# Nanobody variants against a bacterial DUF4440 domain-containing protein

Target, a bacterial DUF4440 domain-containing protein: MKELENYILSVNTCDEALIREVWSAQDICSMIFPKGEIEGLQAIIDSFYHGAMAQYEKRKLQQDAVKIQEFGDITIVRFYWTLYAIMRDSGEHIINKGRETQVYRSFPTGKKLIHVHYSRLP

Starting nanobody, numbered sequentially along the chain: QVQLQESGGGLVQPGGSLRLSCAASGFTVSSYQMSWVRQAPGEGREWVSSIFPIGGSTYYADSVKGRFTIARDNVKNTLYLLMDSLKSDDTAVYYCARFDQETLYFSWGQGTQVTVSS

Predicted structure:
């Protein structure tokens, strides 16, 4: 799924133009993570991309076991992920694993991401 | 209670310099990822710079690289943004922000206005 690949690239690069292409500008976007949630696209850009992901000097997010369900203009994507990253300060190599549900809305311009819910694997 | 108070904004000519300060209380600035974020009139917020807790690595937006320097003073518990070679498009309200890596929330100051005009 092209849209999921673009999301992964947005995480790997933290490129704001790509981020704004991936996420819906027309919906209230949200993200749920283990210890809380973020509502609004600007808050996701600030907290997830420029906050959490900016801790890493390098990032490689990989998808696995992708399942796609379409319901009219809504697409639900579920997958496992692995994040390979290098901590900016310490240079420590990090491997994190998790599961994720994403919700996309279809527009004439393509599918846009409106919701992410992820958790960590043990 | 976390508190952030920005100061040092003002009116400056193109090519001029300013130093913004952010006095922090309720936490130690060297223990957190600290950031400067700006918002120009009618635009969304733009991340400017961050300094990271342990080693103090710095990270800058391309638009300010080579002109701005983020720094901290652990004795005064204060974050700084040293701005040189200011341009008219640097005009914005500048916010100091603390990032909590566990909750993914930012704590924000009230902002200080920087205006660059001839």
């Amino acid at each position: 799924m092209k849209e999921l690949e673009n999301y992964i690239l947005s995480v790997n690069t933290c490129d704001e133009a790509l981020i704004r292409e991936v996420w819906s500008a027309q919906d209230i976007c949200s993200m749920i993570f283990p210890k809380g949630e973020i509502e609004g696209l600007q808050a996701i850009i600030d907290s997830f991309y420029h906050g959490a992901m900016a801790q890493y000097e390098k990032r490689k997010l990989q998808q696995d076991a992708v399942k796609i369900q379409e319901f009219g203009d809504i697409t639900i994507v579920r997958f496992y992920w692995t994040l390979y990253a290098i901590m900016r300060d310490s240079g420590e190599h990090i491997i994190n694993k998790g599961r994720e549900t994403q919700v996309y809305r279809s527009f004439p311009t393509g599918k846009k991401l409106i919701h992410v819910h992820y958790s960590r694997l043990p | 209670q976390v508190q952030l108070q920005e100061s040092g904004g003002g009116l400056v000519q193109p090519g001029g310099s300013l130093r913004l300060s952010c006095a922090a209380s309720g936490f130690t600035v060297s223990s957190y990822q600290m950031s400067w974020v700006r918002q120009a009139p009618g635009e969304g917020r733009e991340w400017v710079s961050s300094i990271f807790p342990i080693g103090g690595s710095t990270y800058y937006a391309d638009s300010v690289k080579g002109r701005f320097t983020i720094a901290r003073d652990n004795v005064k518990n204060t974050l700084y943004l040293l701005m040189d070679s200011l341009k008219s498009d640097d005009t914005a309200v500048y916010y100091c922000a603390r990032f909590d890596q566990e909750t993914l929330y930012f704590s924000w100051g009230q902002g200080t206005q920087v205006t660059v005009s001839s």

All structures and binding outcomes here are predicted, not measured.

## Candidate 1

Putting aspartate in place of Ser57 and leucine in place of Phe99 greatly weakens the nanobody's predicted binding. In the starting binder, Ser57 in CDR2 hydrogen-bonds to target Asp89, while Phe99 in CDR3 covers Ser47, Gly51 and Ala52 on a helical stretch of the target. The variant cannot be placed reliably, but aspartate may repel Asp89, and leucine may cover the helix less well.

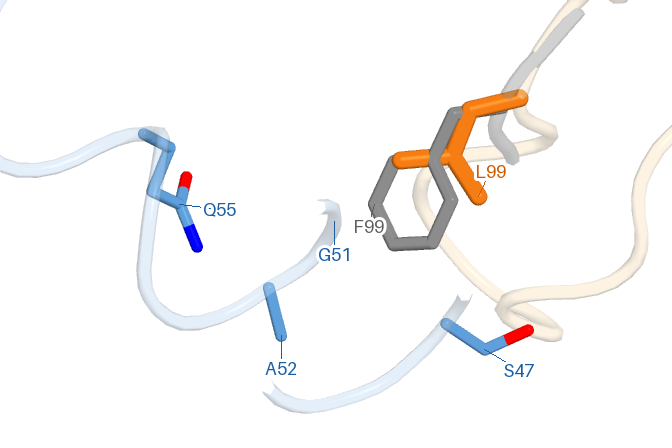
Leucine in place of Phe99, with the old side chain gray, the new one orange, and target Ser47, Gly51, Ala52 and Gln55 blue. Here and below, any dashes link polar atoms that lie close in one sampled model; a bond that most other predictions lack is treated as absent in the text.

## Candidate 2

With glutamate in place of Phe52, lysine in place of Ser57 and leucine in place of Phe99, predicted affinity is far below that of the running best. Binder Phe52 normally rests against target Ala54, Gln55 and Arg88. No dependable pose emerges; losing two aromatic rings and bringing lysine near target Arg88 are plausible costs.

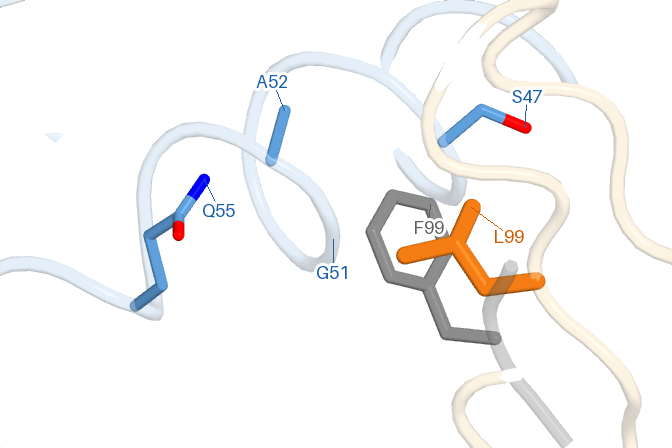
Leucine in place of Phe99, beside target Ser47, Gly51, Ala52 and Gln55.

## Candidate 3

The binder with tryptophan in place of Gln33 and threonine in place of Phe106 is predicted to underperform the running best by a wide margin. Gln33 in CDR1 hydrogen-bonds to the backbone of target His50, and Phe106 in CDR3 lies across target Asp46, Ser47 and Gly51. The new contacts are uncertain, though tryptophan may crowd the helix and threonine seems too short to span it.

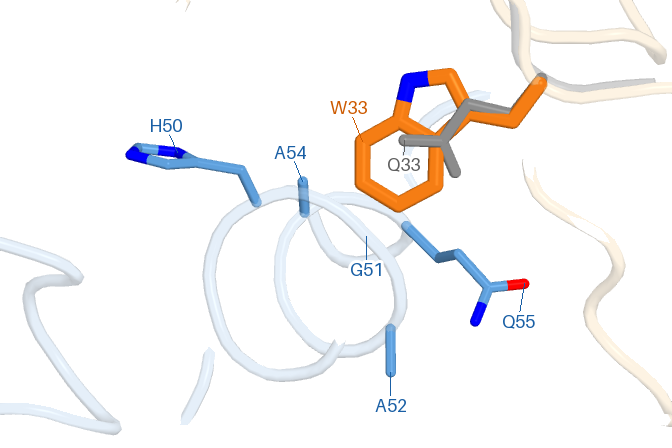
Tryptophan in place of Gln33, overlaid on the earlier design's pose near target His50, Gly51 and Ala54.

## Candidate 4

Here's what threonine in place of Gln33 and glutamate in place of Ile54 do to this binder: they sharply lower predicted affinity. The model settles on no clear arrangement. Threonine may not reach the target His50 backbone as glutamine does, and glutamate puts a negative charge where isoleucine grazes target Asp89.

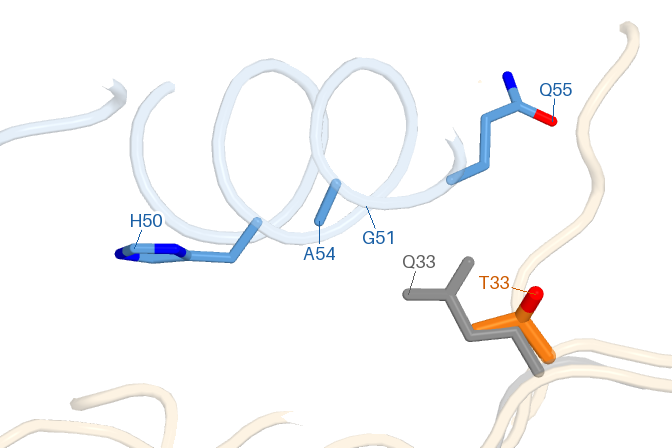
Threonine in place of Gln33, with target His50, Gly51, Ala54 and Gln55.

## Candidate 5

Histidine in place of Pro53, aspartate in place of Tyr59 and serine in place of Phe99 severely weaken modelled binding. Binder Pro53 only brushes target Asp89, but Tyr59 leans on target Ala54 and Arg88, and Phe99 covers the target helix. Lost aromatic surface is a reasonable explanation, although there is no trustworthy pose to check it against.

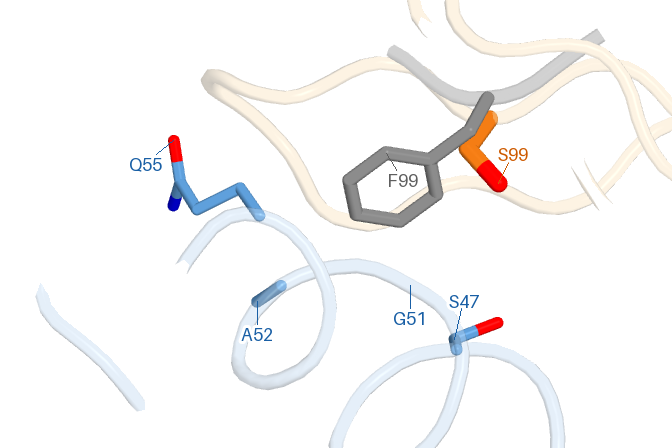
Serine in place of Phe99, with target Ser47, Gly51, Ala52 and Gln55.

## Candidate 6

For the variant with lysine in place of Ile54, tyrosine in place of Gln101 and serine in place of Phe106, computed affinity is lower than the running best's. Binder Ile54 and Gln101 make only marginal contact, with target Asp89 and Gln55 respectively. The variant's placement is unresolved, but removing the Phe106 ring from the helix seems the likeliest cost.

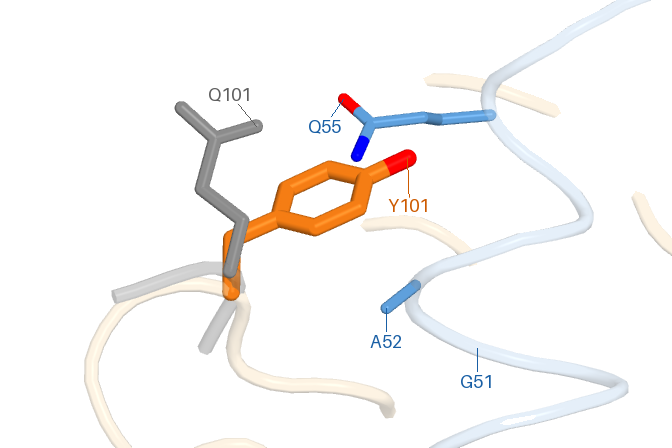
Tyrosine in place of Gln101, near target Gly51, Ala52 and Gln55.

## Candidate 7

The binder with leucine in place of Phe99 and aspartate in place of Gln101 is expected to underperform the running best. Again the pose is unreliable. Small residues such as target Gly51 and Ala52 leave a shallow surface that may suit a flat ring better than branched leucine. The loss is smaller than in candidates 1 and 2, which share Leu99, suggesting that their CDR2 substitutions add harm.

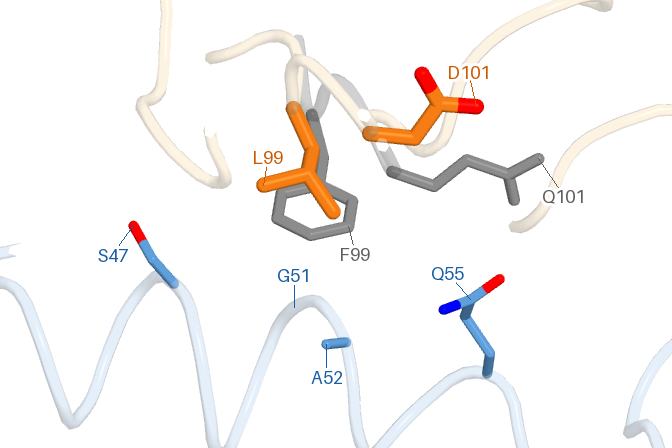
Leucine in place of Phe99 and aspartate in place of Gln101, with target Ser47, Gly51, Ala52 and Gln55.

## Candidate 8

Here's what arginine in place of Ile54 and methionine in place of Thr103 do: they greatly raise predicted affinity. Where threonine only skims target Phe33, methionine lies against target Lys35. Arginine lightly touches target Asp89, as isoleucine does, and also Ser90. Charge attraction to Asp89 and nonpolar contact along the lysine could both contribute. This becomes the running best, and both substitutions carry forward.

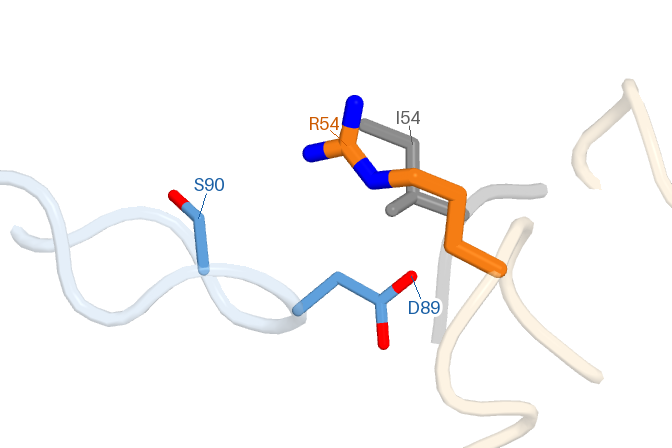
Arginine in place of Ile54, near target Asp89 and Ser90.

## Candidate 9

Tryptophan in place of Gln33, aspartate in place of Ser57 and threonine in place of Phe106 greatly weaken predicted binding. No convincing complex forms. As in candidate 3, the binder gives up the side chains that bond to target His50 and cover Asp46, Ser47 and Gly51, and now it also risks repelling target Asp89.

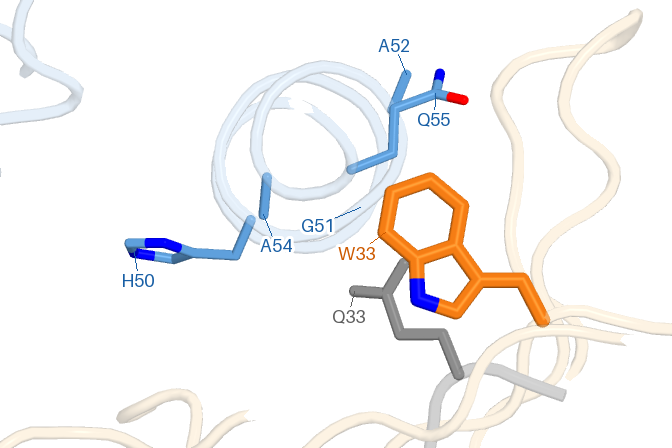
Tryptophan in place of Gln33, with target His50, Gly51, Ala52, Ala54 and Gln55.

## Candidate 10

With alanine in place of Gly55, proline in place of Gly56 and isoleucine in place of Leu104, modelled affinity is probably lower than the running best's. Both glycines brush target Asp89, whereas their replacements hold no lasting contact. Isoleucine still meets target Phe33, Ser47 and Ala52, but this position's backbone hydrogen bond to Ser47 disappears. That may outweigh closer contact of binder Arg54 with target Asp89 and of binder Phe106 with target His50.

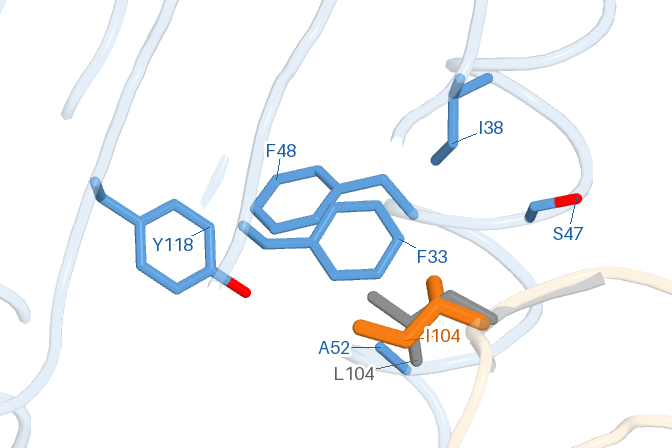
Isoleucine in place of Leu104, among target Phe33, Ile38, Ser47, Phe48 and Ala52.

## Candidate 11

The binder with tryptophan in place of Phe52 and alanine in place of Tyr105 is predicted to outbind the running best. Tryptophan keeps the same target partners, Ala54, Gln55 and Arg88, perhaps covering them more fully. Alanine, like tyrosine, hardly engages target Ser47, while binder Phe106 gains contact with target His50. Neither substitution is tested alone, and both enter the new running best.

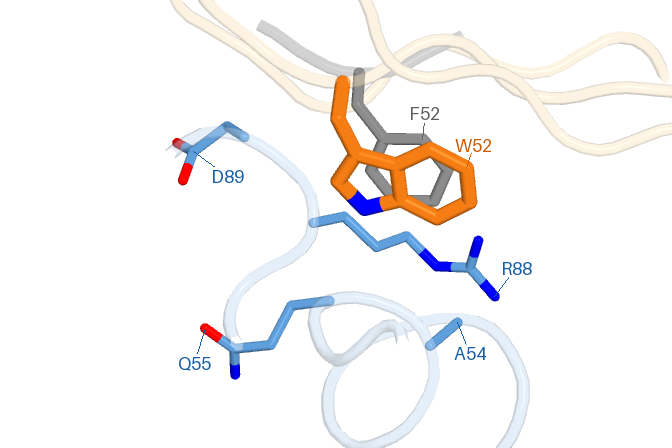
Tryptophan in place of Phe52, with target Ala54, Gln55, Arg88 and Asp89.

## Candidate 12

Here's what aspartate in place of Ser57 and lysine in place of Leu104 do: they steeply lower computed affinity. Binder Leu104 nestles among target Phe33, Ile38 and Ala52, and Ser57 sits against target Arg88. The variant has no reliable pose, plausibly because it pushes a charge into a nonpolar pocket and sets an acid near target Asp89.

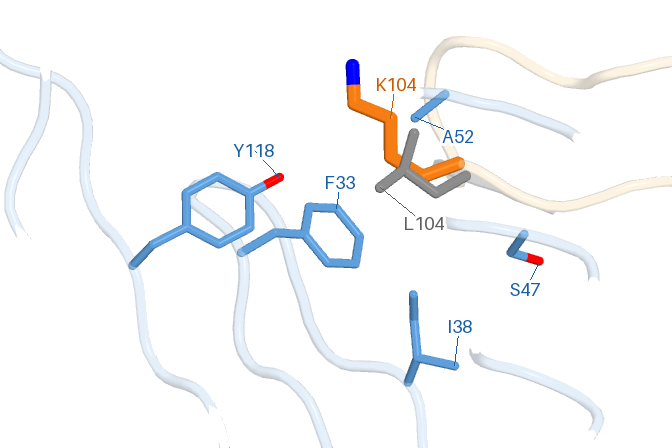
Lysine in place of Leu104, overlaid on the earlier design's pose near target Phe33, Ile38, Ser47 and Ala52.

## Candidate 13

Serine in place of Gly56, tryptophan in place of Leu104 and tyrosine in place of Ala105 strengthen predicted binding. Tryptophan retains target Phe33, Ala52 and the backbone hydrogen bond to Ser47, while trading Ile38 for Phe48. Binder position 56 still lacks a stable contact, and the restored Tyr105 only grazes target Ser47. Better filling of the aromatic pocket is therefore a likely, though unisolated, explanation. All three substitutions carry forward.

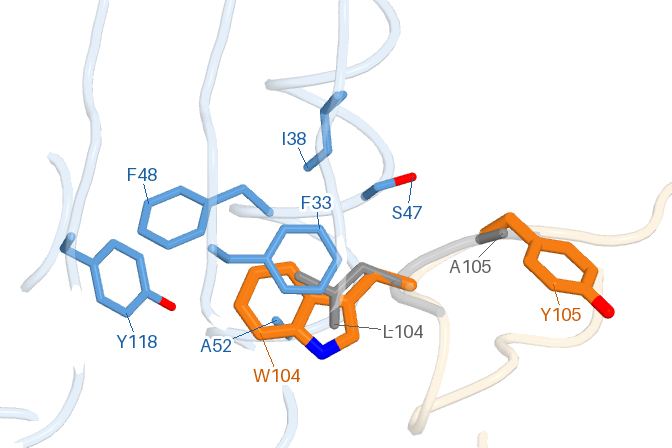
Tryptophan in place of Leu104 and tyrosine in place of Ala105, with target Phe33, Ile38, Ser47, Phe48 and Ala52.

## Candidate 14

With glutamate in place of Arg54, tyrosine in place of Glu102 and glutamine in place of Phe106, expected affinity falls far below the running best's. The new contacts cannot be assigned. The binder loses an arginine against target Asp89, a salt bridge to target Lys35 and a ring across the helix, any of which could matter.

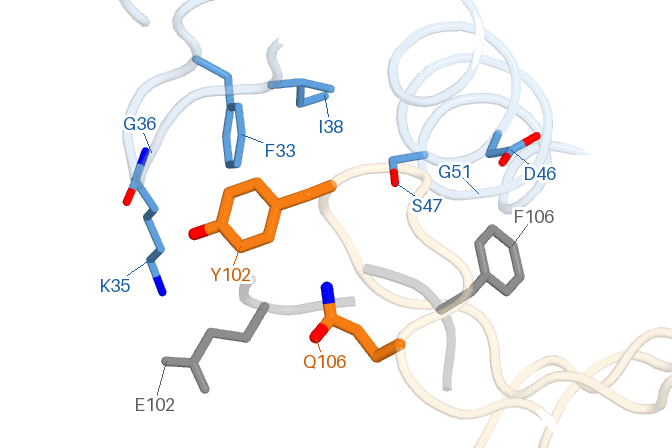
Glutamine in place of Phe106 and tyrosine in place of Glu102, overlaid on the earlier design's pose near target Lys35, Asp46, Ser47 and Gly51.

## Candidate 15

The binder with tryptophan in place of Thr58, aspartate in place of Glu102 and valine in place of Trp104 is predicted to trail the running best. Binder position 58 stays at the fringe of target Arg88. Aspartate keeps the charge but loses the salt bridge to target Lys35, presumably through shorter reach. Valine contacts target Phe33, Lys35 and Ser47 but gives up Phe48, Ala52 and the backbone hydrogen bond. Binder Phe99 also loses contact with target Ser47.

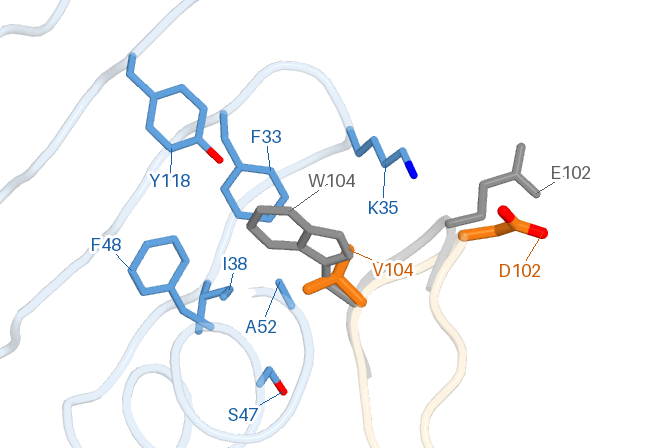
Valine in place of Trp104 and aspartate in place of Glu102, with target Phe33, Lys35, Ser47, Phe48 and Ala52.

## Candidate 16

Here's what threonine in place of Ser57 and methionine in place of Phe106 do: they lower predicted affinity. Threonine keeps target Arg88 and adds a hydrogen bond to Asp89. Binder Gln33 gains a bond to the target Gly51 backbone, and binder Trp52 gains contact with target Gln55 and Asp89. However, where phenylalanine spans target Asp46, Ser47, His50 and Gly51, methionine holds only Asp46, which binder Trp47 no longer rests against. The lost helix coverage appears to outweigh the gains.

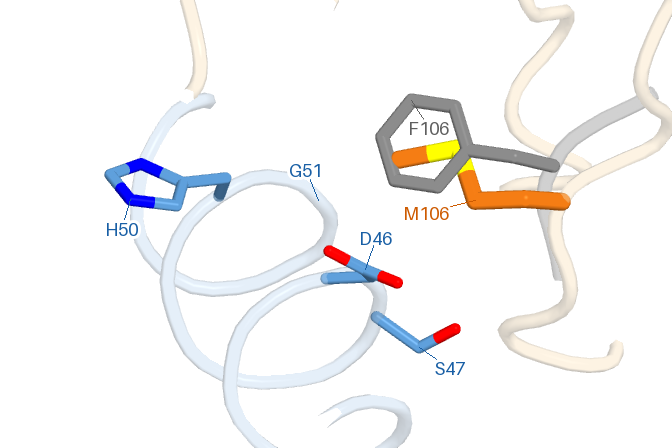
Methionine in place of Phe106, with target Asp46, Ser47, His50 and Gly51.

## The best design and what the predictions favor

Candidate 13 is the best overall, with far stronger predicted binding than the start. It differs by Trp52, Arg54, Ser56, Met103 and Trp104.

Final nanobody: QVQLQESGGGLVQPGGSLRLSCAASGFTVSSYQMSWVRQAPGEGREWVSSIWPRGSSTYYADSVKGRFTIARDNVKNTLYLLMDSLKSDDTAVYYCARFDQEMWYFSWGQGTQVTVSS

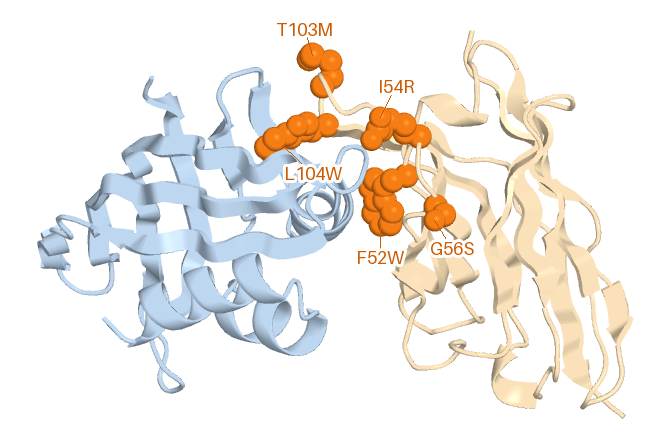
The final complex, with the target pale blue, the binder pale orange and the side chains that differ from the start as orange spheres.

Because every candidate combines substitutions, preferences at single positions are inferences. The predictions chiefly favor broad aromatic side chains: Phe99 and Phe106 over the target's helical surface from Asp46 to Ala52, Trp104 against target Phe33 and Phe48 with its backbone bonded to Ser47, and Trp52 against target Ala54 and Arg88.

Around these, they favor long side chains that complement the target's charges, with binder Arg54 beside target Asp89 and binder Glu102 reaching target Lys35. Methionine at binder position 103 may also help. The best design keeps the bond from Gln33 to the target His50 backbone and a small, neutral Ser57 by target Arg88. Its framework residues Arg45 and Trp47, never varied here, supply a salt bridge to target Asp46 and contact with target His50.

The predictions disfavor acids at binder positions 54 and 57, near target Asp89, and lysine, valine or probably isoleucine at 104. They also argue against shortening Glu102, replacing Gln33, or trading the rings at 99 and 106 for nonaromatic side chains, even when new hydrogen bonds appear elsewhere.